# Shaping a nanobody against Bdm

The target is Bdm, the biofilm-dependent modulation protein. Its binding site is mostly helical, with a short loop, and mixes acidic and other polar side chains with hydrophobic ones. All structures and outcomes here come from computation, and none is measured in the laboratory.

Target sequence: MFTYYSANTSTAQPALVHAIEQGLRAERGAVTEDDILMELTKWVEATDNDILSDIYQQTINYVVSGQHASL

Starting nanobody: QVQLVESGGGSVQAGGSLRLSCVASGDIDSIRLMGWFRQAPGKEREGVAALSTRKGKPYYADSVKGRFTVSLDNAKNTVYLQMNSLKPEDTALYYCAAGRILVILFDNTKYVDYWGQGTQVTVSA

Co-folded model of the target and the binder:
């Protein structure tokens, strides 16, 4: 599991955030960090798949770490 | 809004145990994460343990893994922290915390939406 993911999931978080942002922007116009985090929270809660849940949680961590590293 | 009320703090000798309780009231359906932070004198508030309210999944800081257990009683809207094998380094004011987002950051309080008043835990050598 971990080994299989490292090649694909190491770049998955930016793409997933972009997809969520584009979807929310199309639906709502403006998108905030809290909007993205709340959507990811719902995704974690909605899945019983541990692989997907880990990806979504790692994506949450990615979003919050970008906030701390802001320019 | 959400109110959090802690109880169960006290003094114990090293190696002892304590159980903290936190009762939540108000808009509790909005809460997705509940847990515990602590603050020792002269230090920053740090996360200890947290639990997803929807999935029941617990998370622990490395310093407490294997010694502390977080749990939730949904019928009572109460989160617990069972603290075993207590050390003097565990001495701190312990705060109940709740959030609307599943952000598990034990070194950051930015995403905590609600705080309790704190309950003192003192562990003597």
């Amino acid at each position: 599991m971990f080994t299989y993911y490292s090649a694909n999931t190491s770049t998955a978080q930016p793409a997933l955030v972009h997809a969520i942002e584009q979807g929310l922007r199309a639906e709502r116009g403006a998108v905030t960090e809290d909007d993205i985090l709340m959507e990811l929270t719902k995704w974690v809660e909605a899945t019983d798949n541990d692989i997907l849940s880990d990806i979504y949680q790692q994506t949450i961590n990615y979003v919050v770490s970008g906030q701390h590293a802001s320019l | 809004q959400v109110q959090l009320v802690e109880s169960g703090g006290g003094s114990v000798q090293a190696g002892g145990s304590l159980r903290l309780s936190c009762v939540a009231s108000g808009d509790i359906d909005s809460i997705r994460l509940m847990g515990w932070f602590r603050q020792a004198p002269g230090k920053e508030r740090e996360g200890v343990a947290a639990l997803s309210t929807r999935k029941g999944k617990p998370y622990y800081a490395d310093s407490v893994k294997g010694r502390f257990t977080v749990s939730l009683d949904n019928a009572k809207n109460t989160v617990y922290l069972q603290m075993n094998s207590l050390k003097p380094e565990d001495t701190a004011l312990y705060y109940c915390a709740a959030g609307r987002i599943l952000v598990i950051l034990f070194d950051n309080t930015k995403y905590v939406d609600y705080w309790g008043q704190g309950t003192q835990v003192t562990v003597s050598a």

Residues are numbered sequentially along each chain, not by an antibody scheme.

The starting binder uses all three of its variable loops. In CDR1, R32 forms a salt bridge with target E45. In CDR2, R54 and K55 lie against the same glutamate, and K55 also reaches target T47 and D48. CDR3 lays a largely hydrophobic surface over target L37, M38, T41, V44 and V64. Each trial modifies the current lead, initially this design, and is compared with it.

## The surface around target T41 and E45

Trial 1 combines S52→I in CDR2 with L102→V in CDR3. Binder S52 has no stable contact, while L102 rests on target T41 and V44 and hydrogen-bonds through its backbone to T41 and Q57. The modelled interaction gets stronger, and this becomes the current lead. I52 grazes target V44 and E45, and V102 keeps only the T41 contacts. Binder K57 now pairs with target D50, and binder Y59 hydrogen-bonds to target Q57. CDR2 may be seated better, though neither change can be credited alone.

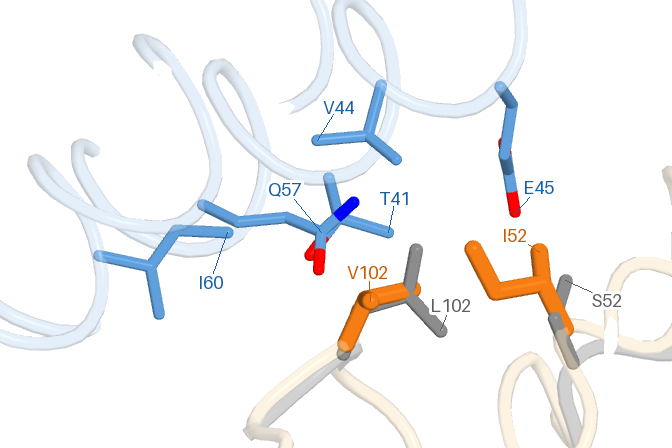
S52→I and L102→V near target T41, V44, E45 and Q57, with old side chains gray, new ones orange and target residues blue. The close-ups each come from a single predicted structure, whose polar contacts are dashed; the text goes by what most predictions agree on, which may be fewer bonds.

Trial 2 makes R32→Y and V103→I. Binder R32 touches target T41 as well as pairing with E45, and V103 sits against target I60 and V64. The design ranks far lower. It cannot be placed reliably on the target, so there are no contacts to interpret, but the lost positive charge is a plausible cause.

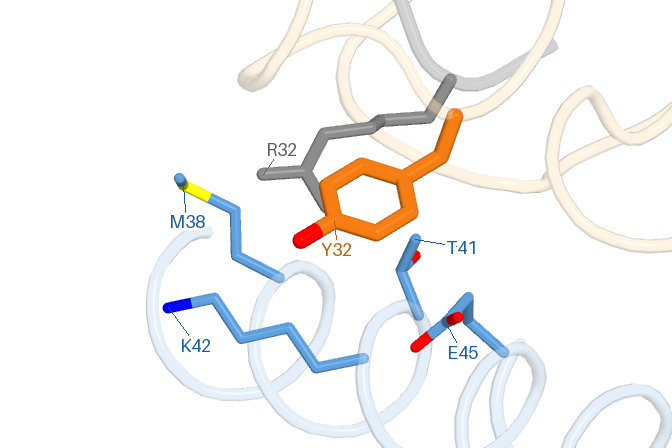
R32→Y beside target M38, T41, K42 and E45.

Trial 3 tests K55→R in CDR2, where the lysine lies on target E45 and hydrogen-bonds to the backbone of V44 and T47. The ranking is about the same, and K55 stays. Arginine keeps the E45 and T47 contacts and touches target D48, suggesting that either long, basic side chain serves.

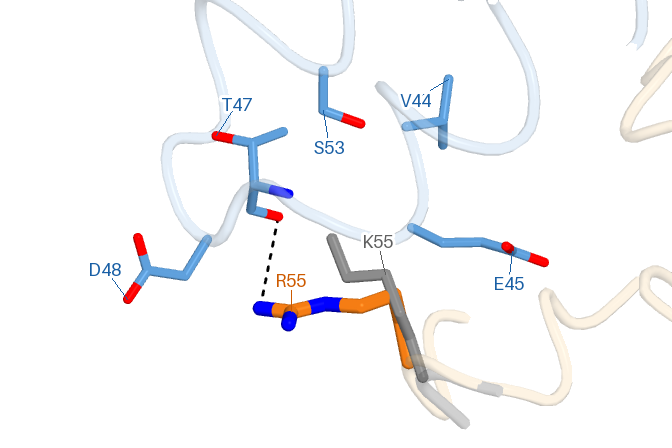
K55→R beside target V44, E45, T47 and D48.

In trial 4, R32→W replaces the arginine that contacts target T41 and E45. The modelled interaction gets much weaker, and no dependable binding arrangement emerges. Tryptophan probably fails because it is bulky and cannot form a salt bridge.

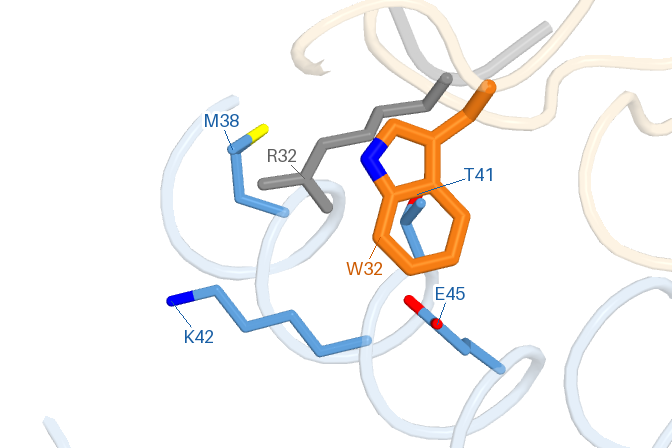
R32→W with target M38, T41, K42 and E45.

Trial 5 makes I52→Y, at a CDR2 residue that only brushes target V44 and E45. This variant ranks far lower, and its position on the target is uncertain. A space that accepts serine or isoleucine may be too tight for an aromatic ring.

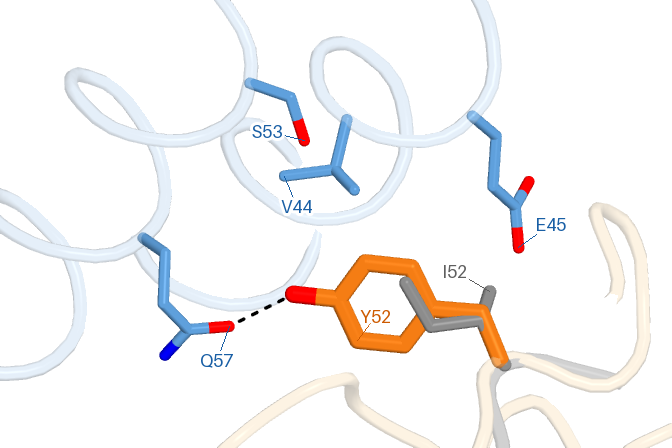
I52→Y near target V44, E45, S53 and Q57.

## The helix running from target D34 to E45

Trial 6 introduces Y111→N in CDR3. The tyrosine hydrogen-bonds to target E33 and leans on L37 and V64. The design ranks higher and becomes the current lead. N111 retains only the V64 contact, while binder R100 gains a salt bridge to target D34. Removing the rigid ring may let the loop settle more favorably, even though this position touches less of the target.

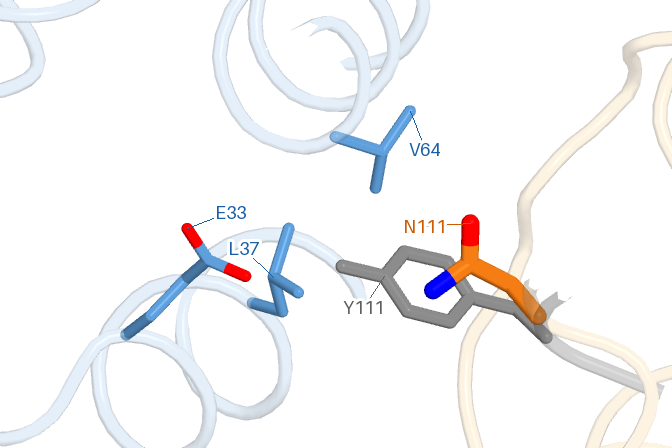
Y111→N beside target E33, L37 and V64.

Trial 7 makes I101→F at a CDR3 residue resting on target L37. The modelled interaction gets stronger, so F101 joins the current lead. The ring spreads over target D34, L37 and M38. Binder R32 also reaches target M38, and binder K55 pairs with target D48. A broad hydrophobic face seems to cover this helix better than isoleucine does.

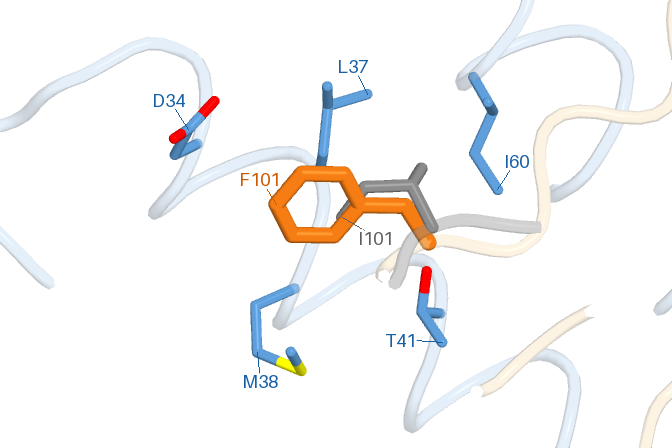
I101→F against target D34, L37, M38 and T41.

Trial 8 tests V102→N. The valine touches target T41 and hydrogen-bonds to it through the backbone. The result ranks lower. Asparagine keeps these contacts and adds a backbone hydrogen bond to target Q57, which now meets binder I104 but loses binder Y59. That exchange of partners may cost more than it returns.

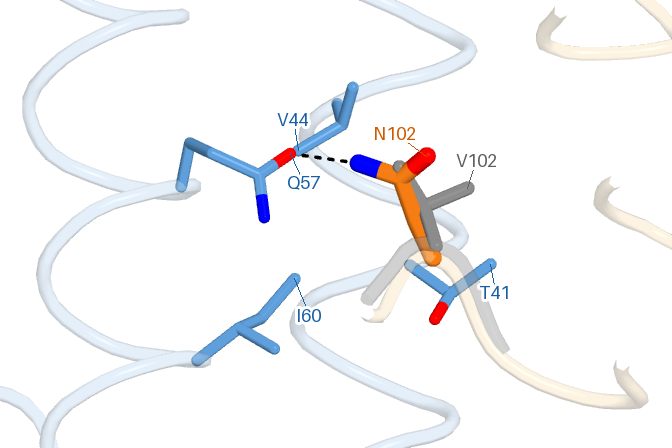
V102→N among target T41, V44, Q57 and I60.

In trial 9, R32→M alters the side chain that now spans target M38, T41 and E45. The modelled interaction gets much weaker. Methionine touches only T41, and a new salt bridge from binder R54 to target E45 does not compensate. Since methionine is flexible but neutral, the result suggests that position 32 needs arginine's charge and reach.

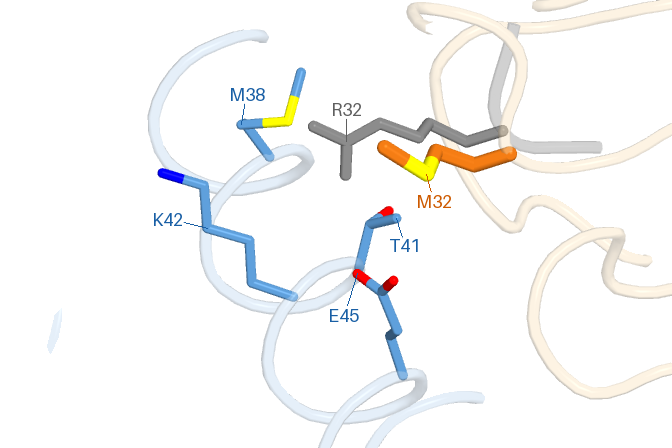
R32→M facing target M38, T41, K42 and E45.

## The helix bearing target Q57 and V64

Trial 10 pairs Y59→L in CDR2 with I104→L in CDR3. Binder Y59 lies against target Q57 and hydrogen-bonds to it, while I104 skims target Q57 and N61. The pair ranks lower. L104 settles against Q57, but L59 has no lasting contact. Losing tyrosine's hydrogen bond is a likely cause, consistent with trial 8, though the changes are not separated.

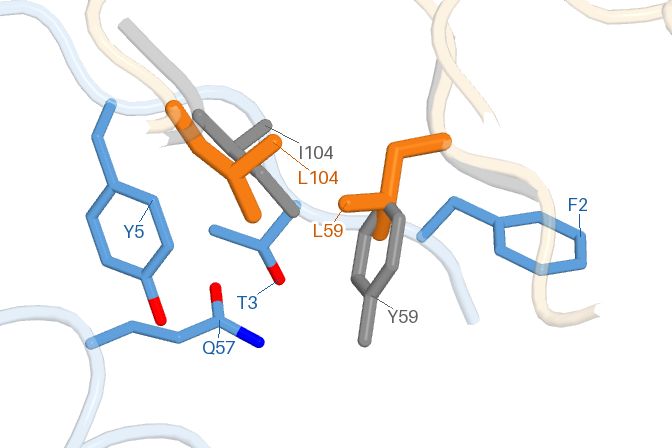
Y59→L and I104→L near target F2, T3, Y5 and Q57, with the old binder overlaid on the new pose.

Trial 11 makes V103→M, where the valine meets target I60 and V64. The modelled interaction gets weaker. Methionine touches the same residues, so the contacts do not explain the loss. A compact, branched side chain may simply be easier to hold in place.

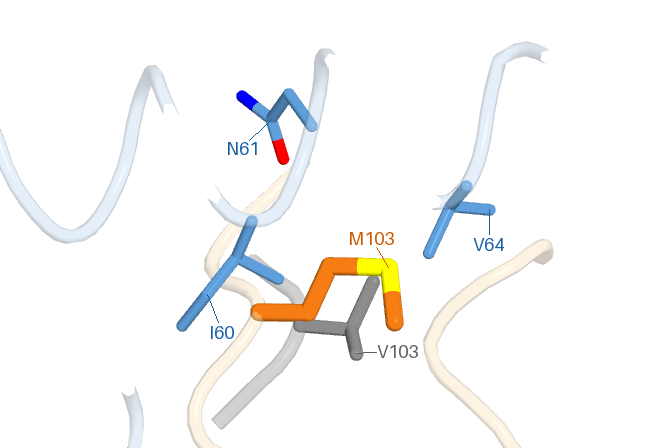
V103→M against target I60, N61 and V64.

Trial 12 tests L105→F at a CDR3 leucine that contacts target N61. The ranking hardly moves, and L105 stays. Phenylalanine reaches target V64 as well as N61, but extra coverage here apparently adds little.

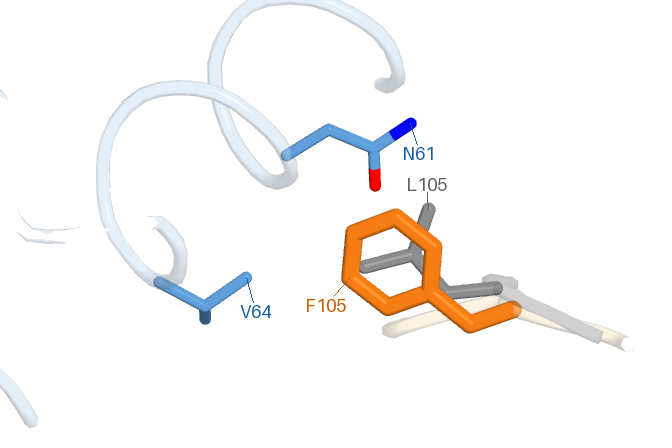
L105→F beside target N61 and V64.

## CDR3 and its neighbors across both helices

Trial 13 combines F101→L and I104→F. Binder F101 covers target D34, L37 and M38, and I104 lightly touches target Q57 and N61. The design ranks far lower. L101 contacts target L37 and I60, and the F104 backbone hydrogen-bonds to Q57. Other contacts shift, with binder R32 leaving target M38 and binder V103 leaving target V64. Together the changes appear to displace CDR3.

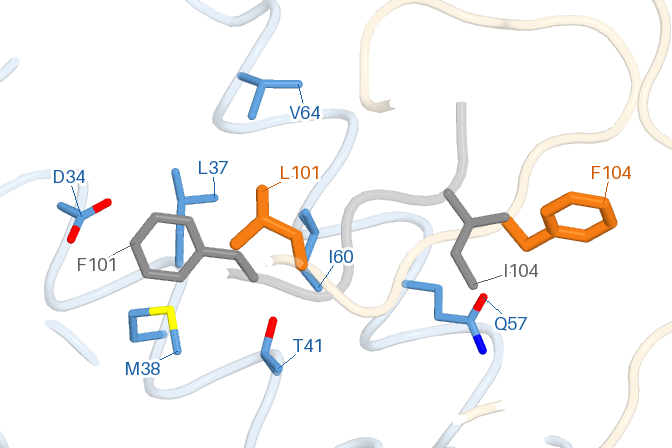
F101→L and I104→F with target D34, L37, M38, Q57 and I60.

Trial 14 makes R32→S and F101→M. The arginine contacts target M38, T41 and E45, and the ring contacts D34, L37 and M38. A much weaker modelled interaction follows. M101 keeps the ring's partners, but S32 offers E45 only a hydrogen bond, and binder K55 loses its salt bridge to target D48. Given trial 9, removing R32 could account for much of the drop.

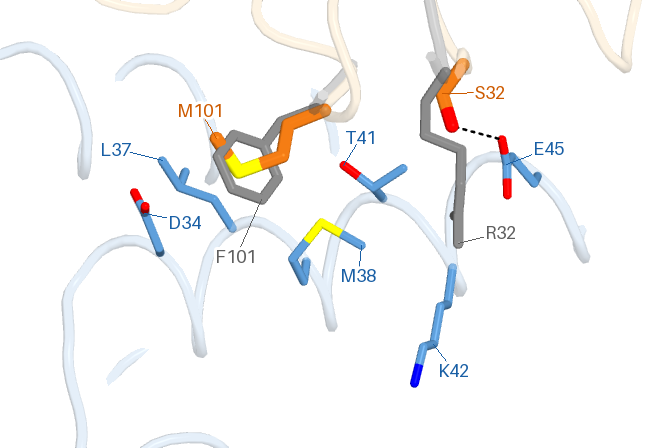
R32→S and F101→M along target D34, L37, M38, T41 and E45.

Trial 15 joins F101→L to the reversion N111→Y. Binder F101 lies over target D34, L37 and M38, while N111 touches target V64. This combination ranks lower. Leucine no longer reaches D34, and tyrosine recovers its contacts with target E33 and L37. Both changes remove residues favored earlier, so both may contribute.

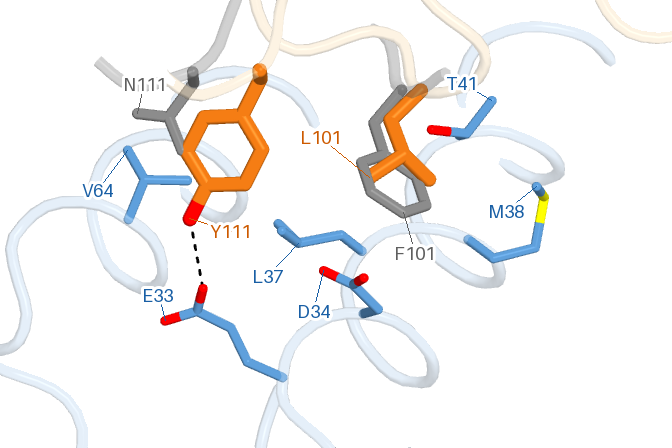
F101→L and N111→Y near target E33, D34, L37, M38 and V64.

In trial 16, R100→K replaces the CDR3 arginine paired with target D34. The modelled interaction is essentially unchanged, and R100 stays. Lysine loses the salt bridge and only grazes target M38, which suggests that this charge pair contributes little.

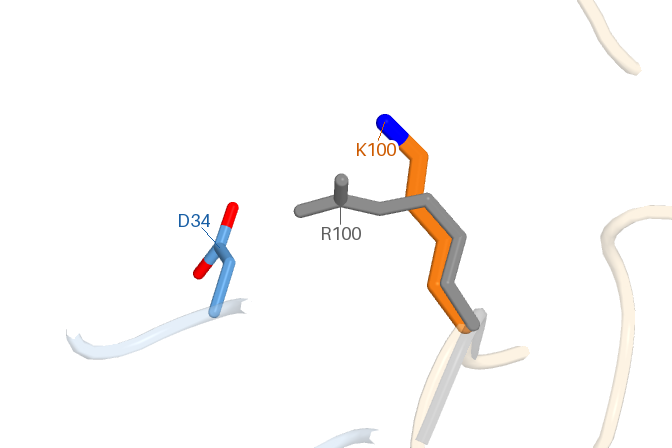
R100→K beside target D34.

Trial 17 makes V103→I and N111→R. Both original residues touch target V64, and V103 also meets I60. The design ranks about level with the current lead, so neither change is kept. I103 preserves the valine's contacts. R111 stays on V64 and forms salt bridges with target E33 and D34, whose benefit may be offset by the cost of stripping water from the charges.

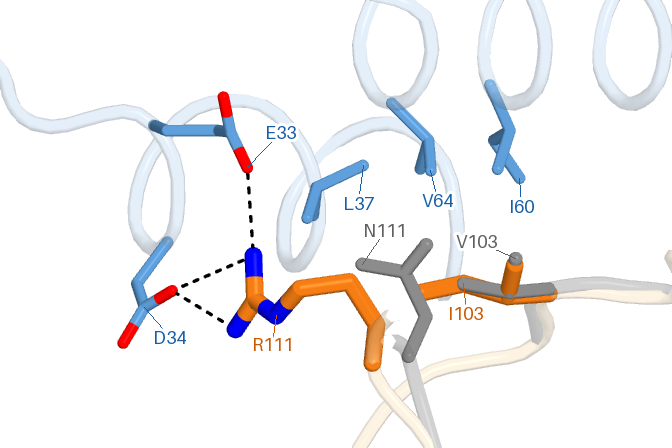
V103→I and N111→R with target E33, D34, I60 and V64.

Trial 18 tests F101→S, exchanging the ring that covers target D34, L37 and M38. The modelled interaction gets much weaker. Serine only brushes target T41. Binder R32 loses target M38, and the salt bridges from binder K55 and R100 disappear. The ring therefore seems to steady the wider interface as well as supplying contacts itself.

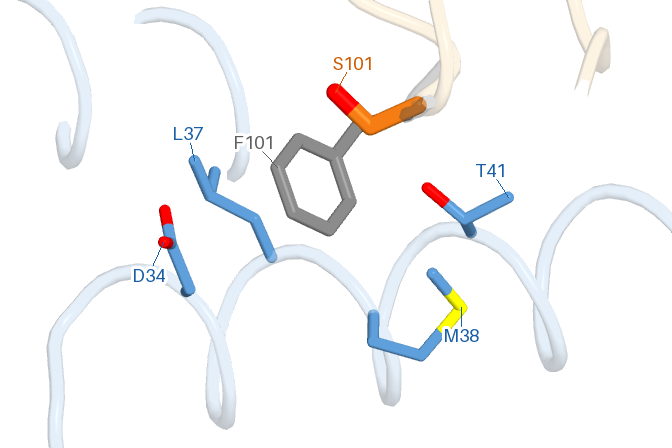
F101→S facing target D34, L37, M38 and T41.

Trial 19 combines F101→L with L105→N. Binder F101 sits on target D34, L37 and M38, and L105 on target N61. The variant ranks lower. L101 keeps L37 and M38, N105 finds no consistent partner, and binder R100 loses its pairing with target D34. Leucine probably replaces the ring only partly, although F101→L is never tested alone.

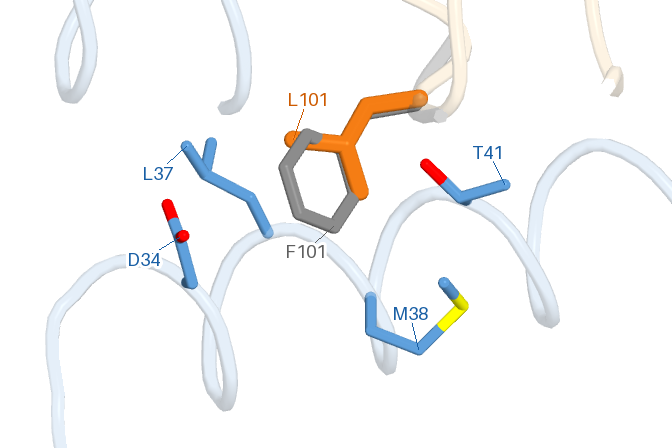
F101→L against target D34, L37, M38 and T41.

## The interface as a whole

The best design is the one from trial 7, carrying S52→I, I101→F, L102→V and Y111→N. It ranks far higher than the starting nanobody, and its interface is predicted with confidence.

Final sequence: QVQLVESGGGSVQAGGSLRLSCVASGDIDSIRLMGWFRQAPGKEREGVAALITRKGKPYYADSVKGRFTVSLDNAKNTVYLQMNSLKPEDTALYYCAAGRFVVILFDNTKNVDYWGQGTQVTVSA

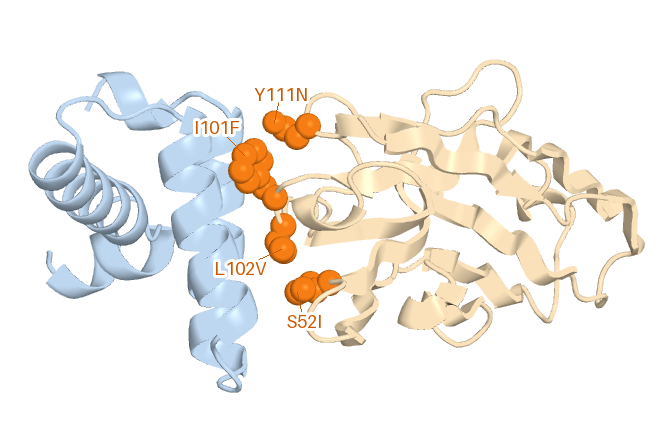
The final complex, with the target pale blue, the binder pale orange and side chains that differ from the start shown as orange spheres.

The predictions favor a binder built around R32 and F101. Arginine at position 32 pairs with target E45, and every design lacking it ranks far lower. Phenylalanine at position 101 supplies a broad hydrophobic surface over target D34, L37 and M38. Beside it, compact, branched side chains suit binder position 102, at target T41, and position 103, at target I60 and V64.

Around this core, the favored CDR2 has isoleucine at 52, basic residues at 55 and 57 facing target D48 and D50, and a tyrosine at 59 that hydrogen-bonds to target Q57. Asparagine is preferred to tyrosine at binder position 111, while position 100 tolerates lysine and position 105 tolerates phenylalanine.

The predictions argue against neutral replacements for binder R32, smaller side chains at 101, tyrosine at 52, asparagine at 102 and methionine at 103. They also show no clear gain from extra salt bridges to target E33 and D34.